Substitutions in an antibody Fv modelled against FliW

The target is the flagellar assembly factor FliW from Campylobacterales: MKLKIVSPILGFESVKEVHFSPIDDFFSRIENEPISFTLIRPERLRQYAFEIPLFYKDLLQAQSDEDLEVYTIITVYKPIEKSTVNFAAPVLINPKKGLLAQVMLDDTKYPEYGIREPIENYLGKED

The starting Fv, with heavy (HC) and light (LC) chains each numbered sequentially: VH: QVQLQQSGGGLVQPGGSMKIFCAASGFNFRKAVMDWVRQSPEKGLEWVAEIFKLLGLQETYYAESVKGRFTITRDDSKSRMSLQMNSLRAEDTGIYYCSGLDDYPTYWGQGTTVTVSS VL: DIQLTQTPLSLPVSLGDQASISCRSSQSLLDFDGDTYLHWYLQKPGQSPKLLIYKNSERFSGVPDRFSGSGSGTDFTLKISSVEAEDLGVYFCSQYLKLLTFGGGTKLEIK

Computed backbone of the complex, before any changes:
């Protein structure tokens, strides 16, 4: 499905829409040249929760948190276990409204959520 | 004692199809990054396709010159990788190598010759 | 895609000479983890490629110490301090920072 970007993806601020494709229960892809990212539902890897700022709920036209799906961007490296997840800047999607926003979390409130965390820290969760 | 044993190959007419295989032993195939690389006098070593798993998700990538015509697959239970080649062209002629296994191609198969000619 | 350009295409030498082979990348091969994803291979006549040097400067197991890799960013060099007959063949640089690519090769041959 096509999603309108209402808060920019870091480093790709000129891209205003992407095509979203689910792959399985936890993985999805967003694409619009030059963007080609794999998204993972963060609960596949860890306990992950944060308070969604009202500003972003308004941008995403969310009436409740249940209108939004939470994803994180995974960056692939080799060896594969050194691939990283951006837990500091989740991607929120309102599928009913066709909207996407990247949210920068407050690092003083969520110091445990790093921008470049290796998946090797979480490999036991894939069982 | 890592081994990559290739099979398949031979002569095929333009527009034809062929499947080549790579059987692996001596390492954890399920966690490996595996590639097909071909070699010709005109182009030297040319990457063709790659397959790996990311947290159980199978990822595949293709060189632009083969995209839509070639399909890389893996069978983890048999520790075997395959390359299905369709709509073959004369420029696909070469020696095809499988390679792996980590953050760089460490080990290479013996090569499989594919000849696309009338 | 990351392009790799090797020079020279052919390198005739006498046994015992030093040899140098250059590889230039279209973009930096240094990763944010501090590793450089530039590798060197030798393909002897009638054989498949074999790994010599990984991550710019690390010799693979069993590779003689007359082989050394150096360079940084986009410019890399493979040196052979004293060429032996068994060193003949085609040398390739390769990167695996992104999708795998290769240099065009350098044929090392005896004068």
């Amino acid at each position: 499905m096509k999603l309108k970007i209402v808060s920019p993806i870091l480093g790709f601020e000129s891209v205003k829409e992407v095509h979203f494709s689910p792959i399985d229960d936890f993985f999805s892809r967003i694409e619009n040249e030059p963007i080609s990212f794999t998204l993972i539902r963060p609960e596949r890897l860890r306990q992950y929760a944060f308070e969604i700022p009202l500003f972003y709920k308004d941008l995403l036209q969310a009436q409740s948190d249940e209108d939004l799906e939470v994803y994180t961007i995974i960056t692939v490296y080799k060896p594969i276990e050194k691939s990283t997840v951006n837990f500091a800047a989740p991607v929120l999607i309102n599928p009913k409204k066709g909207l996407l926003a990247q949210v920068m979390l407050d690092d003083t409130k969520y110091p445990e959520y790093g921008i470049r965390e290796p998946i090797e820290n979480y490999l036991g969760k894939e069982d | 004692q890592v081994q990559l044993q290739q099979s398949g190959g031979g002569l095929v007419q333009p527009g034809g199809s062929m499947k080549i295989f790579c059987a692996a032993s001596g390492f954890n195939f399920r966690k490996a990054v595996m590639d097909w690389v071909r070699q010709s006098p005109e182009k030297g070593l040319e990457w063709v396709a790659e397959i790996f798993k990311l947290l159980g998700l199978q990822e595949t990538y293709y060189a632009e010159s083969v995209k839509g015509r070639f399909t890389i697959t893996r069978d983890d239970s048999k520790s075997r990788m395959s390359l299905q080649m369709n709509s073959l062209r004369a420029e696909d002629t070469g020696i095809y190598y499988c390679s792996g296994l980590d953050d760089y191609p460490t080990y290479w198969g013996q090569g499989t010759t594919v000849t696309v000619s009338s | 895609d990351i392009q790799l350009t090797q020079t020279p295409l052919s390198l005739p030498v006498s046994l015992g000479d030093q040899a140098s082979i250059s590889c230039r990348s279209s973009q930096s091969l240094l990763d944010f983890d501090g590793d450089t994803y530039l590798h060197w291979y030798l393909q002897k006549p009638g054989q498949s490629p074999k790994l010599l040097i990984y991550k710019n400067s690390e010799r693979f197991s069993g590779v003689p110490d007359r082989f050394s890799g150096s360079g940084s960013g986009t410019d890399f060099t493979l040196k052979i301090s004293s060429v032996e007959a068994e060193d003949l063949g085609v040398y390739f640089c390769s990167q695996y920072l992104k999708l795998l690519t290769f240099g065009g090769g350098t044929k090392l041959e005896i004068k």

Every structure and binding outcome described here is computed, not measured.

The first candidate, HC Glu59Asp, shortens a side chain that forms a salt bridge with target Arg29. Predicted binding is greatly reduced, and the starting design remains the template. No reliable complex emerges. Since the charge is retained, the likely problem is reach: aspartate is a methylene shorter.

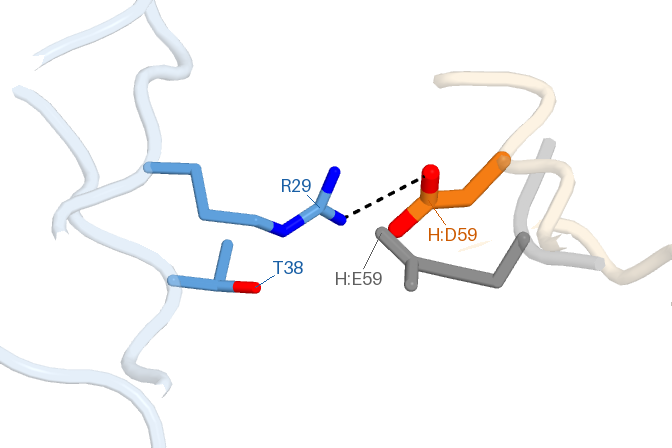
HC Glu59Asp near target Arg29 and Thr38, with the old side chain gray, the new one orange and target residues blue. These views use one predicted model apiece and draw its polar contacts as dashes; the text goes by what most predictions agree on, which may be fewer bonds.

HC Phe52Tyr adds a hydroxyl to a ring resting against target Val76 and Ile80. This is predicted to stabilize the complex and becomes the template. Tyrosine keeps the same hydrophobic partners, so the contacts alone do not explain the gain.

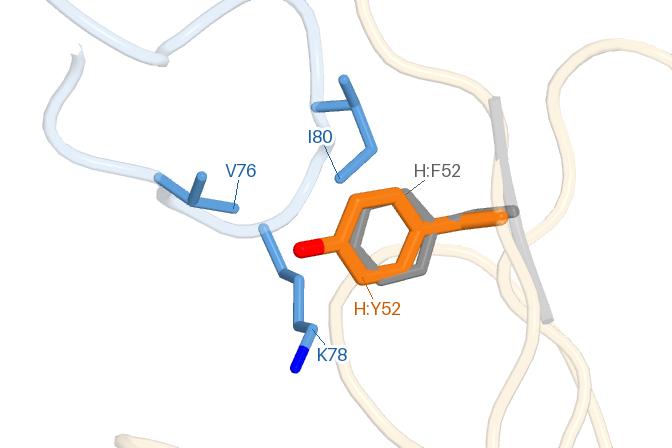
HC Phe52Tyr with target Val76, Lys78 and Ile80.

Next, HC Lys53Leu is paired with HC Leu57Tyr. Lys53 only grazes target Ile80, while Leu57 lies against target Ile23 and Phe27. The modelled interaction gets weaker, and both are dropped. The new residues keep those partners, but HC Leu55 loses its backbone hydrogen bond to target Arg44, suggesting a small shift in the loop.

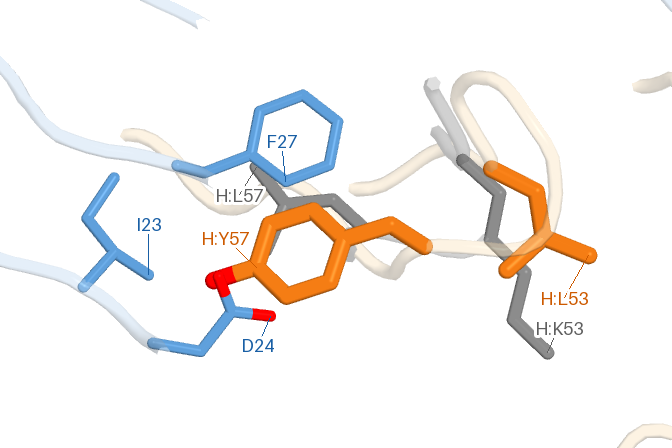
HC Leu57Tyr and Lys53Leu with target Ile23, Asp24 and Phe27.

HC Tyr52Asn and Leu57Lys put polar side chains where the template contacts target Val76 and Ile80, and Ile23 and Phe27, respectively. The result is a large predicted loss, with no dependable pose. Both changes plausibly suit these nonpolar surfaces badly, though their effects cannot be separated.

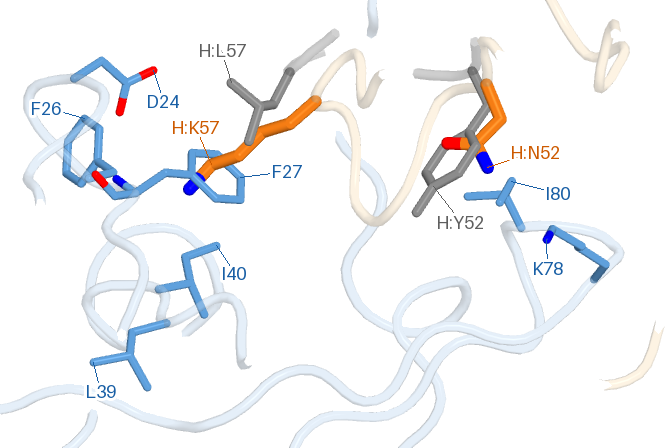
HC Leu57Lys and Tyr52Asn laid onto the template's pose, with target residues including Phe27 and Ile80.

HC Tyr52Pro, on its own, replaces the ring on target Val76 and Ile80. It is predicted to destabilize the complex severely, leaving the binder's placement uncertain. Proline offers much less packing surface and restricts the backbone, and either could disrupt this CDR-H2 loop.

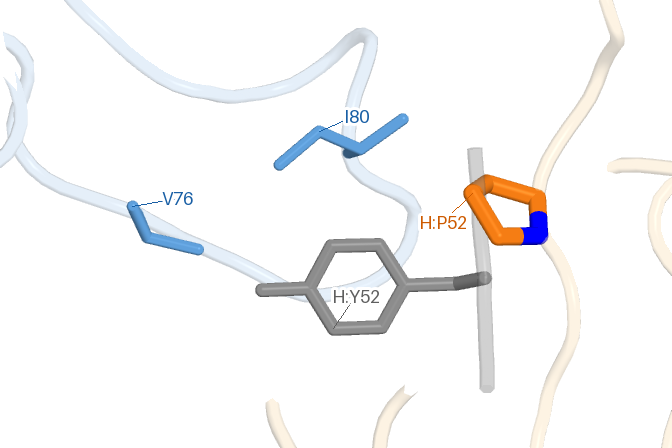
HC Tyr52Pro with target Val76 and Ile80.

LC Phe32Met swaps a ring touching target Tyr77 and Arg116 for a flexible side chain. Predicted binding is essentially unchanged, so the template keeps phenylalanine. Methionine holds on to Arg116 but not Tyr77, which suggests that the ring's contact with Tyr77 adds little here.

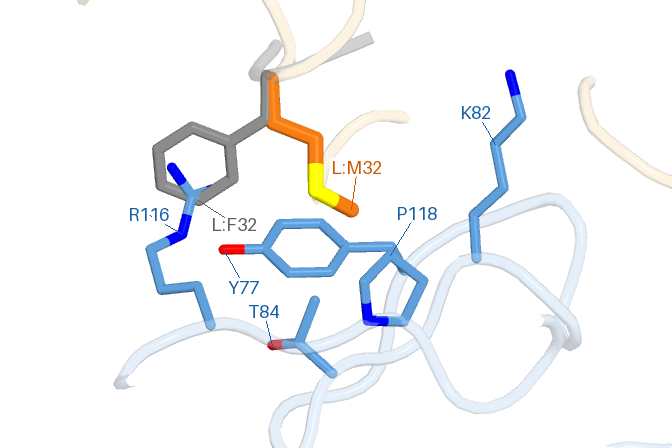
LC Phe32Met, with the old binder laid onto the new pose, near target Tyr77, Lys82, Thr84 and Arg116.

The next candidate combines HC Arg30Lys, at a residue that just brushes target Asp127, with HC Glu50Lys, at the salt bridge to target Lys78. It is a far poorer predicted binder and yields no trustworthy pose. The charge reversal is the likelier cause, as it would set lysine against lysine, but it is not tested alone.

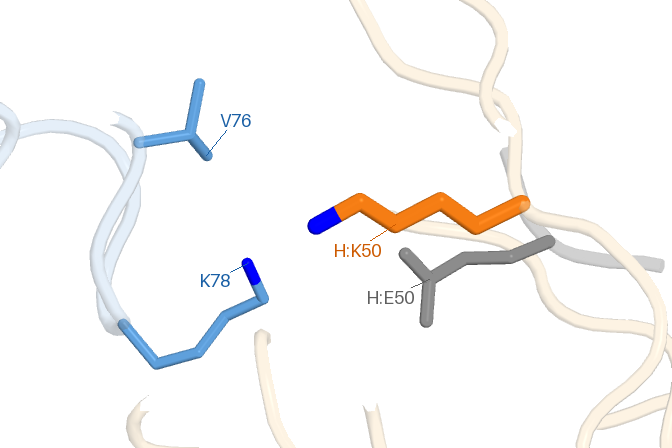
HC Glu50Lys with target Val76 and Lys78.

HC Val33Leu, Tyr52Ala and Leu55Phe arrive together with LC Tyr37Trp. In the template, Val33 contacts target Lys78 and Ile80, and Tyr52 covers Val76 and Ile80. Leu55 sits against target Phe27, Leu45 and Ile119, with its backbone bonded to Arg44, while Tyr37 lightly touches Lys78. The modelled interaction gets much weaker, and no clear arrangement is found. Removing a ring while enlarging the other side chains probably spoils the fit in several places.

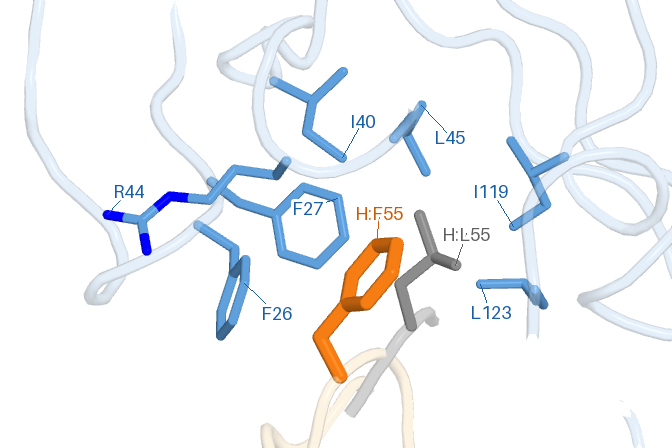
HC Leu55Phe with target residues including Phe27, Arg44, Leu45 and Ile119.

HC Val33Thr keeps the shape of the side chain against target Lys78 and Ile80 but exchanges a methyl for a hydroxyl. Predicted binding falls sharply, and the model cannot place the binder reliably. With size nearly constant, polarity is the likely cause: a buried hydroxyl sheds water and may find no replacement partner.

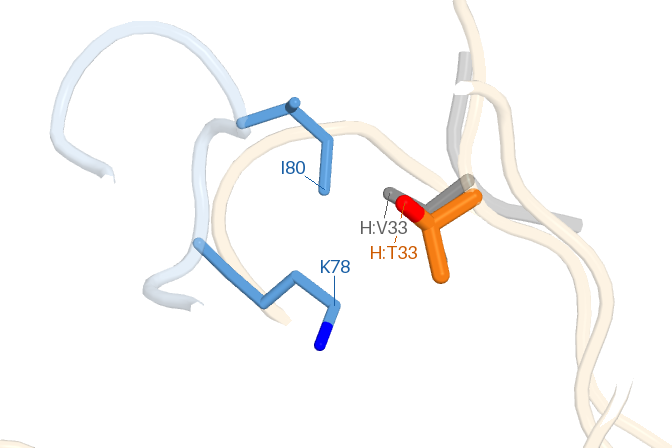
HC Val33Thr with target Lys78 and Ile80.

Another candidate carries HC Tyr52Phe, Leu54Phe and Asp103Asn, plus LC Phe32Val. On the target, Tyr52 touches Val76 and Ile80, Leu54 touches Ile74, Asp103 touches Lys78 and Pro79, and Phe32 touches Tyr77 and Arg116. A large predicted loss follows, without a credible pose. Phe52 supports a complex in the starting design, so the reversion alone is an unlikely explanation. Crowding at HC 54 or lost packing at LC 32 may contribute.

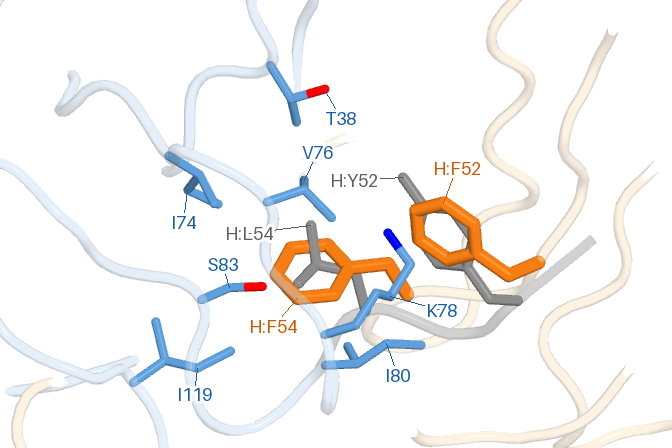
HC Leu54Phe and Tyr52Phe with target residues including Ile74, Val76 and Ile80.

HC Leu54Phe and LC Phe32Val return, now with HC Lys53Pro and LC Leu30Thr. Leu54 again starts on target Ile74 and Phe32 on Tyr77 and Arg116, while Lys53 skims Ile80 and Leu30 has no lasting contact. Predicted binding is heavily reduced, and the pose is unresolved. The repeated pair comes under suspicion, although proline could also distort the loop.

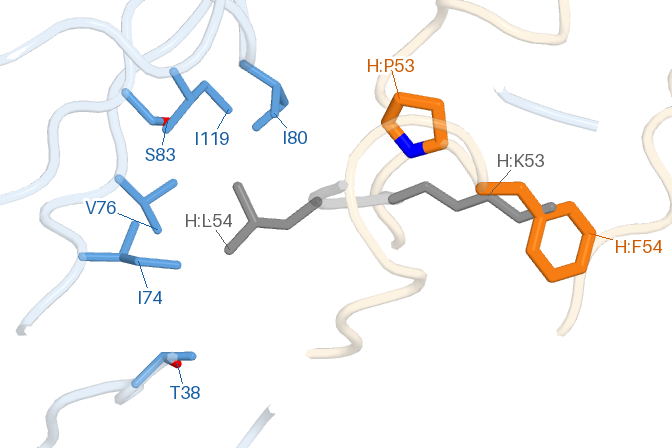
HC Leu54Phe and Lys53Pro laid onto the template's pose, with target residues including Ile74 and Ile80.

HC Tyr52Asp, Leu54Trp and Leu55Phe are combined with LC Tyr37Ala. The HC residues being replaced cover target Val76 and Ile80, Ile74, and the Phe27, Leu45 and Ile119 patch beside Arg44, respectively. Tyr37 is at the edge of target Lys78. The set is predicted to destabilize the complex greatly, and no convincing pose remains. A charge on a hydrophobic surface and bulky rings next door are both plausible reasons.

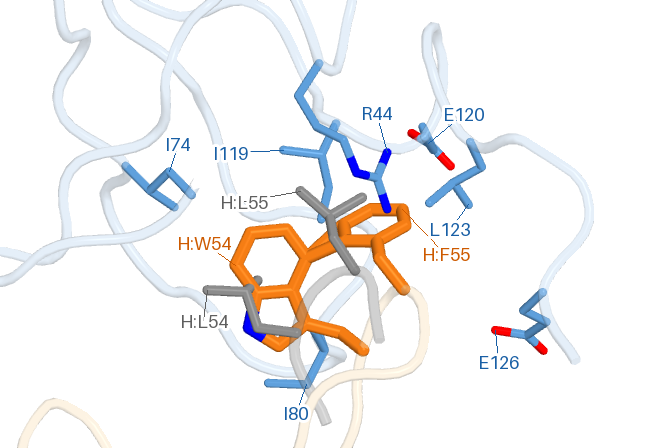
HC Leu55Phe and Leu54Trp laid onto the template's pose, with target residues including Arg44, Ile74 and Ile119.

HC Leu55Ile is tried with LC Phe32Tyr. Leu55 contacts target Phe27, Leu45 and Ile119 and makes the backbone hydrogen bond to Arg44, while Phe32 meets target Tyr77 and Arg116. This is a better predicted binder, and both substitutions enter the template. Ile55 keeps the hydrophobic contacts and leans on Arg44 in place of the hydrogen bond, and HC Leu54 now reaches target Phe27. LC Tyr32 adds packing with target Lys82 and Thr84 and a hydrogen bond to the Lys82 backbone. Closer packing and the new polar contact could each account for the gain.

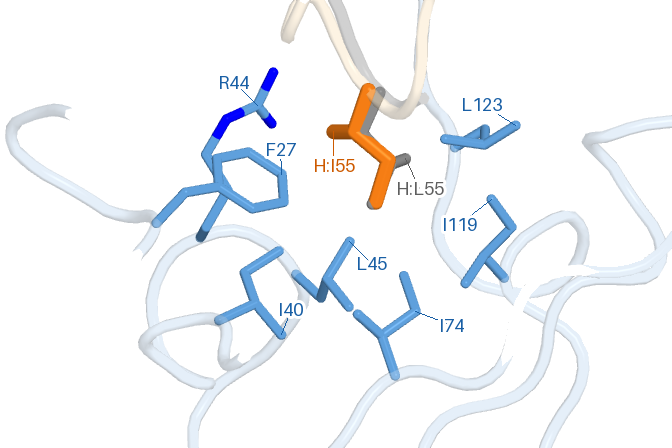
HC Leu55Ile with target residues including Phe27, Ile40, Arg44, Leu45 and Ile119.

HC Gln58Val and Asp103Gln come with LC Asp33Glu and Tyr96Phe. Gln58 has no consistent partner, Asp103 rests on target Pro79, Asp33 forms a salt bridge with target Lys82, and Tyr96 lies along target Lys78. Predicted binding is improved, and all four are carried forward. Gln103 hydrogen bonds to target Glu81, and HC Leu101 and Tyr104 now contact Pro79. Glu33 and Phe96 keep their predecessors' interactions, and Val58 stays clear of the target. A neutral donor should suit Glu81 better than another acid, but no substitution is isolated here.

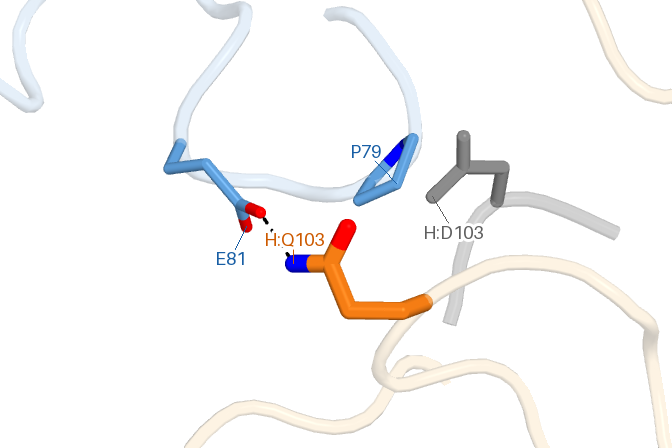
HC Asp103Gln, with the old binder laid onto the new pose, near target Pro79 and Glu81.

HC Tyr52Phe is then paired with LC Tyr32Asp. Tyr52 sits on target Val76 and Ile80, while Tyr32 spans target Tyr77, Lys82, Thr84 and Arg116 and bonds to the Lys82 backbone. The modelled interaction gets far weaker, with no well-defined complex, so the template stays. The reversion undoes an earlier gain, and aspartate probably cannot replace the ring's packing despite the positive charges nearby.

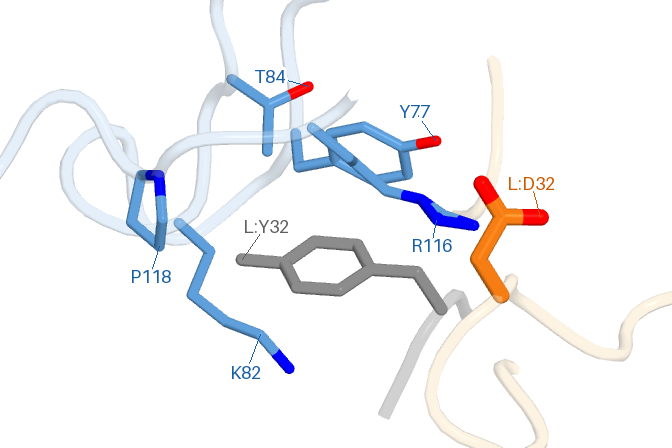
LC Tyr32Asp laid onto the template's pose, with target Tyr77, Lys82, Thr84 and Arg116.

The best design carries HC Phe52Tyr, Leu55Ile, Gln58Val and Asp103Gln with LC Phe32Tyr, Asp33Glu and Tyr96Phe. It is a far better predicted binder than the start, with a confidently modelled interface: VH: QVQLQQSGGGLVQPGGSMKIFCAASGFNFRKAVMDWVRQSPEKGLEWVAEIYKLIGLVETYYAESVKGRFTITRDDSKSRMSLQMNSLRAEDTGIYYCSGLDQYPTYWGQGTTVTVSS VL: DIQLTQTPLSLPVSLGDQASISCRSSQSLLDYEGDTYLHWYLQKPGQSPKLLIYKNSERFSGVPDRFSGSGSGTDFTLKISSVEAEDLGVYFCSQFLKLLTFGGGTKLEIK

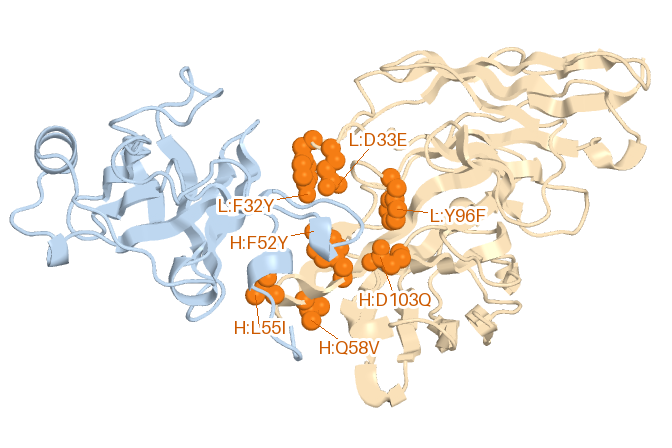
The whole final complex, with FliW pale blue, the binder pale orange and side chains that differ from the start as orange spheres.

The predictions favor a hydrophobic CDR-H2 against FliW, with tyrosine at HC 52 over target Val76 and Ile80. Aliphatic HC Leu54, Ile55 and Leu57 cover the surface formed by target Ile23, Phe27, Ile40, Leu45, Ile74 and Ile119, and HC Val33 supplies a nonpolar contact beside target Lys78 and Ile80.

Around this core, the favored design meets positive charges with acids: HC Glu50 at target Lys78, HC Glu59 at Arg29, and LC Asp31, Glu33 and Asp35 at Lys82. LC Tyr32 provides packing and a backbone hydrogen bond, LC Tyr37 and Phe96 flank target Lys78, and HC Gln103 faces Glu81.

The clearest predicted losses to avoid are aspartate at HC 59, threonine at HC 33 and proline at HC 52. Lysine at HC 50, aromatic rings at HC 54, 55 or 57, small or polar replacements for the HC 52 ring, and valine or aspartate at LC 32 also look unfavorable, though that evidence comes only from combined substitutions.